Substitutions in a nanobody designed against a methyltransferase-like protein

The target is methyltransferase-like protein 27-like from Astacidea, possibly a single domain of it: MFTDTYDVVVVSGAMCEGHVPVRGIDDMVRVTKPGGLVVISMRLEFLETVEEYRNRLEPHMNQLEQKGVWHKVARTVVPGYYCGKEGVVFSYRVV

The starting nanobody, numbered sequentially like the target, is: QVQLQESGGGLVQAGGSLRLSCAASGNFSSDSVVGWYRQAPGKEREFVAAIYGDDVTYYADSVKGRFTISRDNAKNTVYLQMNSLKPEDTAVYYCASDKRKYWGQGTQVTVSS

Folding the sequences together gives this model.
């Protein structure tokens, strides 16, 4: 596993039950260069229905922002992300 | 390798202004990311502001509208203009780069009531 390696890290389809845990965010930041972007897409409903993420994923993202580790560029809800279900795309810039 | 040096701190009355400088030695390009952080006695270090490239900036909510981060690439220097200072802004201010790998030694800002 590398540090400060990528200009852009994209995680699509891996934020679901039993896959990437909340602490996986820390690895995404670690491998992203200063000023690089982390882009995460997932089903919107999983923020509430997946126990690993419910009341944990977005609070962790917010905590990292409060500490100046990264900053939110966008949080975008998208229709028709997966089988007609809504998705959410997070974009964060690493400090 | 980057070396960072803060300057511009001091004692100022509430409502006053100060301008902090973060001078870098080495390659301090327009692509670099510099953040300002501060630490008050007995508190954890907290984020203040960051600049990405020439003009993409972010601010902690507590300083938005009062502080402005900017850079002068010809001088390899990042500035923090602090206006409308409050006693709660009292802290040692640090600049950092490369995901907080490199830090300056800090400059004291004291805001009296």
């Amino acid at each position: 596993m590398f540090t400060d390696t990528y200009d852009v890290v994209v995680v699509s389809g891996a934020m679901c039950e039993g896959h990437v845990p909340v602490r996986g965010i820390d690895d995404m930041v670690r491998v992203t260069k200063p000023g690089g972007l982390v882009v995460i897409s997932m089903r919107l409903e999983f923020l509430e229905t997946v126990e690993e993420y419910r009341n944990r994923l977005e609070p962790h993202m917010n905590q990292l922002e409060q500490k100046g580790v990264w900053h939110k560029v966008a949080r975008t809800v998208v229709p028709g992300y997966y089988c007609g279900k809504e998705g959410v795309v997070f974009s964060y810039r690493v400090v | 390798q980057v070396q960072l040096q803060e300057s511009g701190g001091g004692l100022v009355q509430a409502g006053g202004s100060l301008r902090l400088s973060c001078a870098a030695s080495g390659n301090f390009s327009s692509d670099s990311v510099v953040g300002w952080y501060r630490q008050a006695p007995g508190k954890e270090r907290e984020f203040v502001a960051a600049i990405y490239g020439d003009d993409v900036t972010y601010y902690a909510d507590s300083v938005k509208g009062r502080f402005t981060i900017s850079r002068d690439n010809a001088k390899n220097t990042v500035y923090l203009q602090m206006n409308s200072l409050k006693p709660e802004d009292t802290a040692v201010y640090y600049c950092a780069s490369d995901k907080r790998k490199y830090w300056g030694q800090g400059t004291q800002v004291t805001v009296s009531s």

All structures and binding effects here are computed, not measured.

The starting nanobody is our template, and the first variant carries Ala50→Gln and Tyr52→Leu in CDR2, with Lys99→Met and Arg100→Met in CDR3. Ala50 grazes target Val95, and Tyr52 rests on target Gly35, Arg93 and Val95. Lys99 forms a salt bridge with target Asp4 and hydrogen-bonds to the backbone of Val29, Arg30 and Thr32, while Arg100 bonds to the backbone of Gly68 and Val95. Predicted binding is far weaker, with no reliable pose. Methionine cannot donate those hydrogen bonds, a plausible cause, though the substitutions cannot be judged separately.

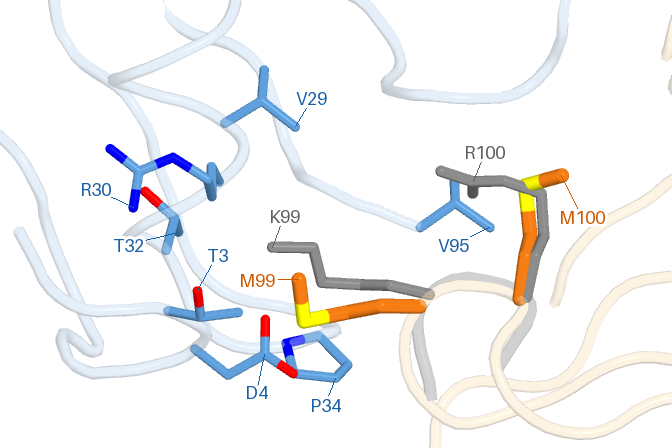
Lys99→Met and Arg100→Met are overlaid on the template's pose near target Asp4, Pro34 and Val95, with old side chains gray, new ones orange and target residues blue. Only one of the repeated predictions is pictured each time, with dashes for its possible hydrogen bonds; only those that persist from model to model count as bonds in the text.

Tyr52→Ile and Tyr58→Ile replace the CDR2 rings that lie against the target's Gly35, Arg93 and Val95 and its His71, respectively. The pair is expected to hurt greatly, and no convincing complex forms. Short, branched isoleucine may cover these strand residues less well than a flat ring.

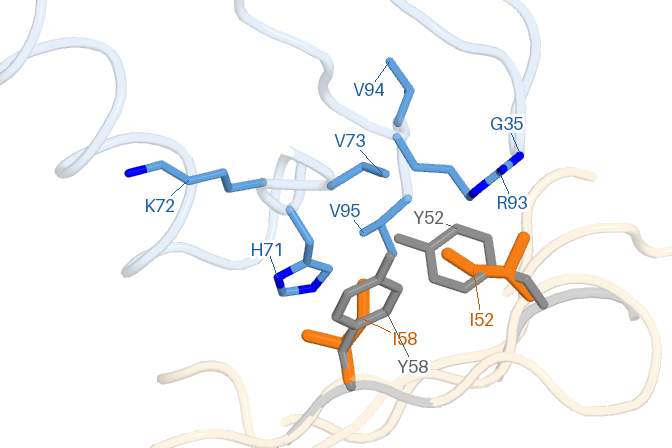
Tyr52→Ile and Tyr58→Ile are placed in the template's pose beside target Gly35, His71 and Arg93.

Lys99→Phe and Arg100→Met alter just the CDR3 residues that reach target Asp4 and the nearby backbone. The modelled interface deteriorates sharply, leaving the pose uncertain. CDR2 is intact, so changing this basic pair is enough, probably because greasy side chains leave their polar partners unsatisfied.

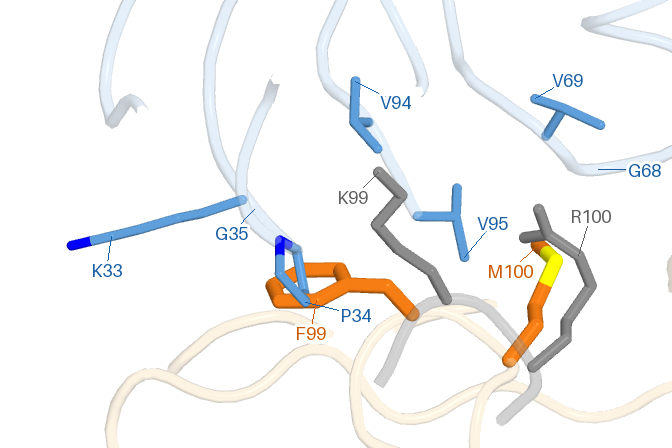
Lys99→Phe and Arg100→Met are overlaid on the template near target Pro34, Gly68 and Val95.

The next variant combines Val33→Arg in CDR1 with Ala50→Gln, Tyr52→Phe and Asp98→Arg. Val33 packs against target Pro34 and Val95, Ala50 and Tyr52 also meet Val95, and Asp98 brushes Pro34. It is expected to be a much weaker binder and has no dependable pose. Long polar side chains may crowd this hydrophobic patch, but no single substitution can be blamed.

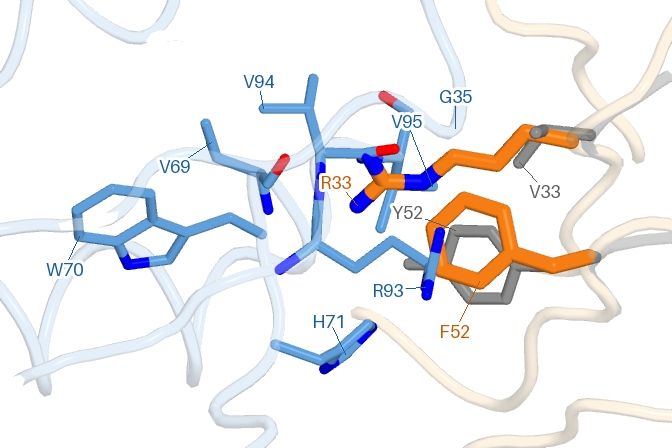
Val33→Arg and Tyr52→Phe appear in the template's pose near target Gly35, Arg93 and Val95.

Lys99→Glu comes alone. Besides its polar contacts, the lysine lays its chain against target Pro34 and Val94. The substitution is predicted to diminish binding severely, and the nanobody finds no settled position. Lysine's ammonium group seems to cap the carbonyls at the end of the target helix containing Val29 and Arg30. A carboxylate would be repelled both there and by Asp4.

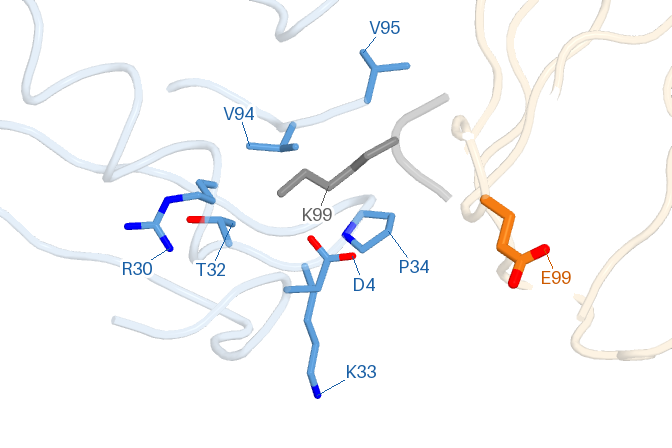
Lys99→Glu is superimposed on the template near target Asp4, Arg30 and Thr32.

Asp31→Asn changes a CDR1 residue with no steady contact, and Tyr58→Gly removes the ring on target His71. Predicted binding is stronger, and this variant becomes the template. Asn31 makes no contact and Gly58 only skims His71, but the nanobody's framework gains: Tyr37 packs against target Gly68, and Phe47 makes a backbone-to-backbone hydrogen bond with target Gln66. Removing the ring may let the framework settle closer, though Asn31 could contribute.

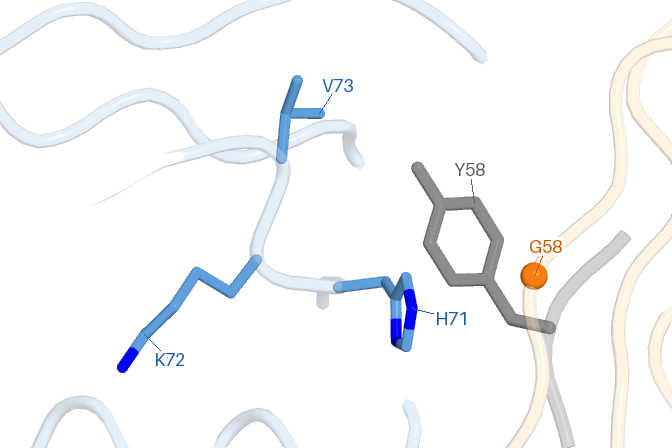
Tyr58→Gly is shown beside target His71, Lys72 and Val73.

Phe28→Tyr in CDR1 and Lys101→Arg in CDR3 are conservative substitutions of residues with no lasting hold on the target. The modelled interface improves, and both are carried forward. Neither new side chain makes a steady contact here, yet the nanobody's Tyr52 now hydrogen-bonds to the backbone of target Arg93, and its Asp54 forms a salt bridge with the same arginine. The contacts do not explain how these distant changes arise.

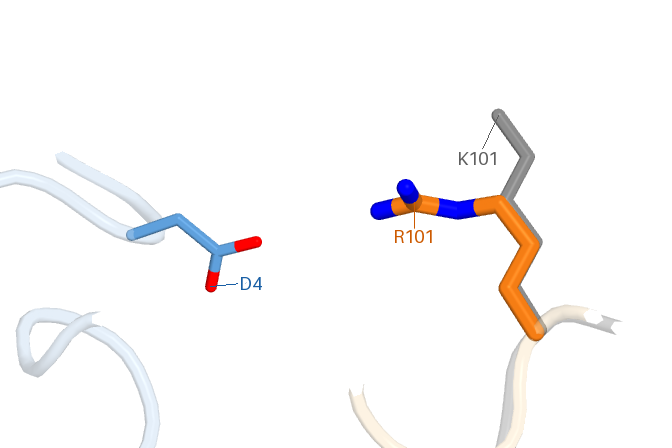
Lys101→Arg is shown with target Asp4.

Asp54→Gln and Lys99→Trp replace the residues paired with target Arg93 and Asp4, respectively. They are expected to hurt badly, and no credible pose emerges. Both salt bridges become impossible, and an indole is probably too bulky for the lysine's site.

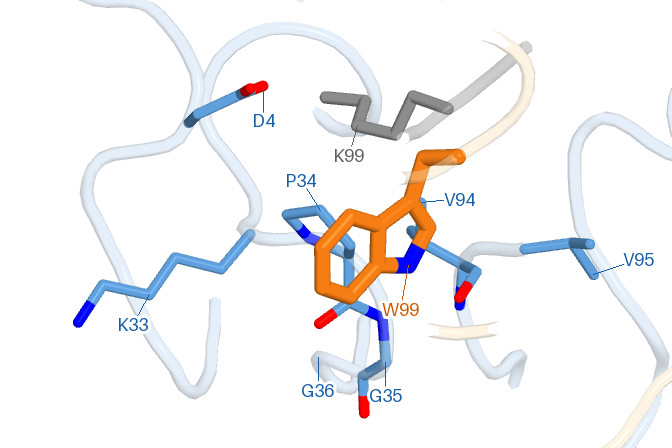
Lys99→Trp is overlaid on the template near target Asp4, Pro34 and Val94.

Ser30→Val alters a CDR1 residue that makes no regular contact. Predicted binding is essentially unchanged, so the template stays. Valine does not engage the target either, which likely explains the indifference.

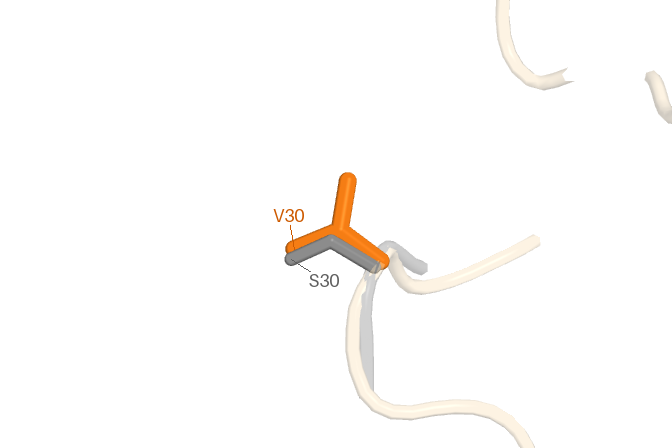
Ser30→Val is shown with no target residue close enough to draw.

Val56→Asp changes a CDR2 residue that only grazes target Arg93. It is predicted to boost binding and joins the template. Asp56 makes a salt bridge with Arg93, as Asp54 does, while the nanobody's Tyr52 loses its hydrogen bond to the Arg93 backbone. Since this substitution stands alone, the gain is its own, and the added charge pairing apparently outweighs the lost bond.

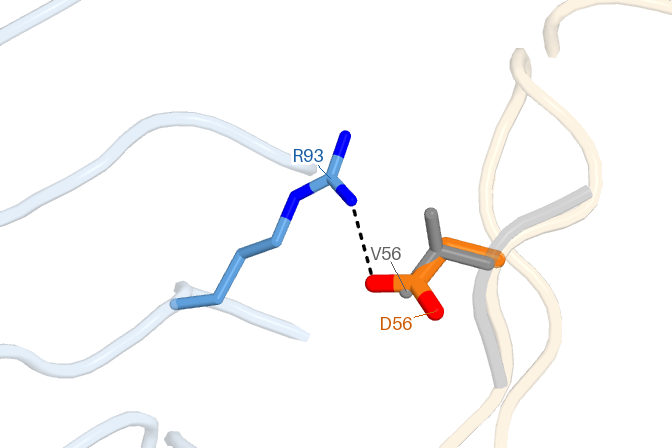
Val56→Asp is shown next to target Arg93.

Val33→Phe and Lys99→Leu involve residues that both pack against target Pro34. This variant is expected to be a far weaker binder, without a trustworthy pose. Leucine keeps some of lysine's hydrocarbon character but none of its polar bonding, and phenylalanine may overfill the valine's space.

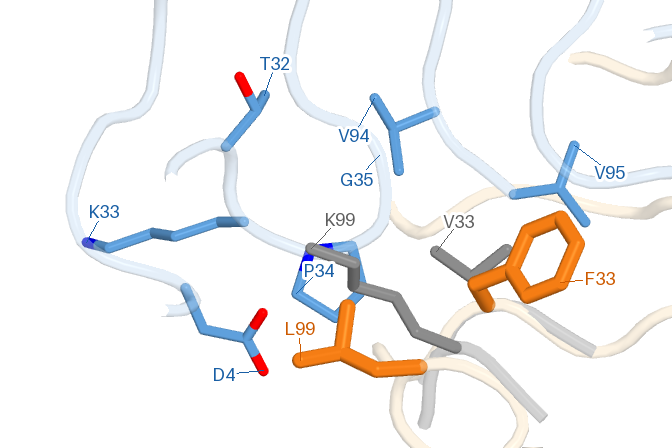
Val33→Phe and Lys99→Leu are set in the template's pose near target Asp4, Pro34 and Val95.

Asp55→Gly changes a CDR2 residue without a steady partner, while Gly58→Tyr restores the original ring where glycine skims target His71. Predicted binding is weaker, and neither is kept. Tyr58 packs against target Glu65 and His71 and hydrogen-bonds to Glu65, and Tyr52 regains its Arg93 backbone bond and meets Val94. However, the nanobody's Phe47 loses its bond to Gln66, and Ala50 no longer packs on Val95. The Phe47 bond came and went with Gly58, suggesting that the ring shifts the framework unfavorably, though neither variant isolates it.

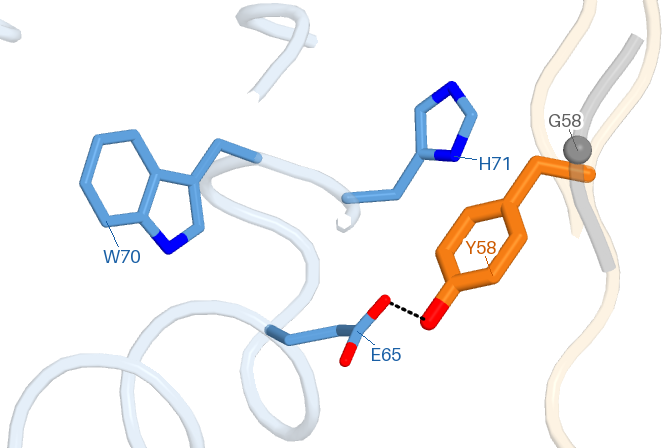
Gly58→Tyr is shown beside target Glu65, Trp70 and His71.

Tyr52→His and Asp54→Glu change residues that contact target Arg93, while Lys99→Tyr and Arg100→Glu change the pair holding Asp4 and the target backbone. The modelled interface deteriorates drastically, with no pose to rely on. Losing both positive charges is a likely cause, so this says little about His52 or Glu54.

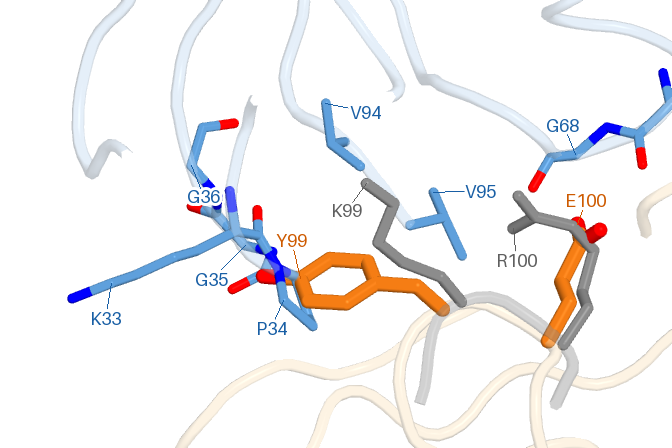
Lys99→Tyr and Arg100→Glu are overlaid on the template near target Pro34, Gly68 and Val95.

Next come Ser29→Leu, Ser30→Val, Ala50→Val and Asp55→Gly. Of the old residues, only Ala50 has a steady contact, against target Val95. The set is expected to help and becomes the template. Val50 keeps that contact, while the other three make none. The nanobody's Tyr52 recovers its Arg93 backbone bond, and Arg100 now packs against target Gly68. A slightly larger hydrophobe may fit Val95 more snugly, but the credit cannot be assigned. Gly55 is evidently tolerable here, which adds to the suspicion of Tyr58 earlier.

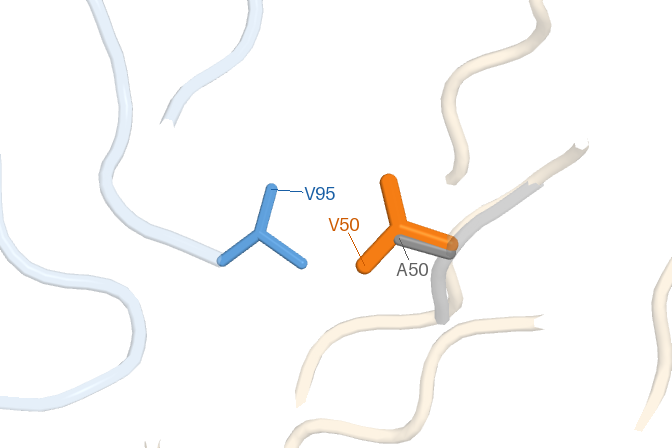
Ala50→Val is shown against target Val95.

Tyr52→Leu and Asp54→Ile replace the ring spanning target Gly35, Arg93 and Val95, and one of the acids on Arg93. They are predicted to diminish binding greatly, and the pose becomes indeterminate. Aliphatic side chains offer Arg93 neither a hydrogen bond nor a countercharge, which probably matters.

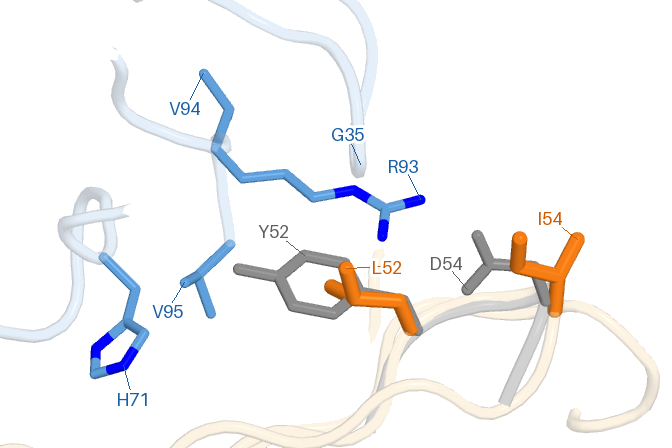
Tyr52→Leu and Asp54→Ile appear in the template's pose near target Gly35, Arg93 and Val95.

Val50→Tyr, Asp56→Tyr, Arg100→Ile and Arg101→His come together. Val50 sits on target Val95, Asp56 pairs with Arg93, Arg100 bonds to the Gly68 and Val95 backbone, and Arg101, in this template, forms a salt bridge with Asp4. Predicted binding is much weaker, and no clear pose results. Lost polar contacts, crowding at position 50, or both could be responsible.

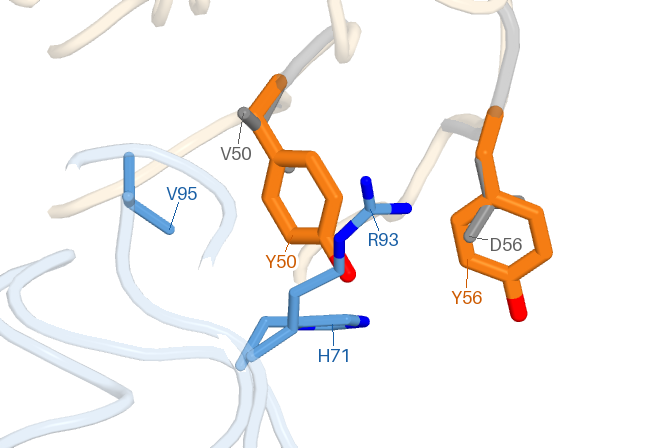
Val50→Tyr and Asp56→Tyr are superimposed on the template near target His71, Arg93 and Val95.

Asp98→Glu lengthens a CDR3 acid lying close to the like-charged target Asp4, and Arg100→Glu replaces the residue bonded to the Gly68 and Val95 backbone. The pair is expected to hurt greatly and is not kept. Glu98 remains near Asp4, while Glu100 loses the hydrogen bonds and merely brushes target Lys67 and Gly68. The arginine is the likelier loss, since a carboxylate cannot donate to backbone oxygens.

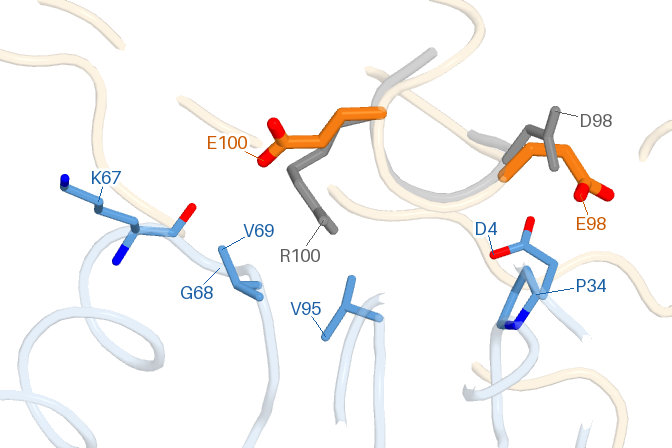
Asp98→Glu and Arg100→Glu are shown near target Asp4, Lys67 and Gly68.

The best design is therefore the template that last gained Ser29→Leu, Ser30→Val, Ala50→Val and Asp55→Gly, retaining Phe28→Tyr, Asp31→Asn, Val56→Asp, Tyr58→Gly and Lys101→Arg. Its interface is confidently modelled, and its predicted binding is far stronger than at the start.

Its sequence is: QVQLQESGGGLVQAGGSLRLSCAASGNYLVNSVVGWYRQAPGKEREFVAVIYGDGDTGYADSVKGRFTISRDNAKNTVYLQMNSLKPEDTAVYYCASDKRRYWGQGTQVTVSS

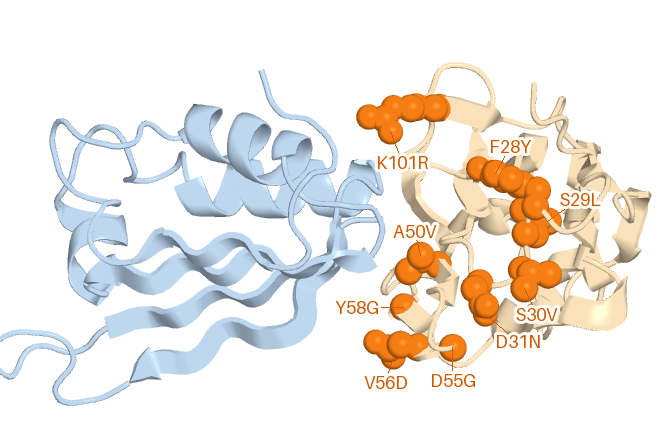
The final complex has the target in pale blue, the nanobody in pale orange and side chains that differ from the start as orange spheres.

Against this target, the predictions favor positive hydrogen-bond donors in CDR3: Lys99 for target Asp4 and the helix-end backbone, and Arg100 for the backbone of Gly68 and Val95. Every variant replacing either fares far worse, although only Lys99 is changed alone. Arg101 also pairs with Asp4, but its own contribution is uncertain.

In CDR2 they favor acids facing target Arg93, at position 54 and most clearly at 56, with Tyr52 lying across Gly35, Arg93 and Val95. Compact hydrophobes at nanobody positions 33 and 50 suit the patch formed by target Pro34 and Val95. Glycine at 58 appears to leave room for framework Tyr37 and Phe47 to settle against target Gly68 and Gln66, while nanobody positions 28 to 31 make no steady contacts.

The things to avoid, by these predictions, are acidic or hydrophobic residues at 99 and 100 and, on less direct evidence, large side chains at 33, 50 and 58 or loss of the tyrosine and acids around target Arg93.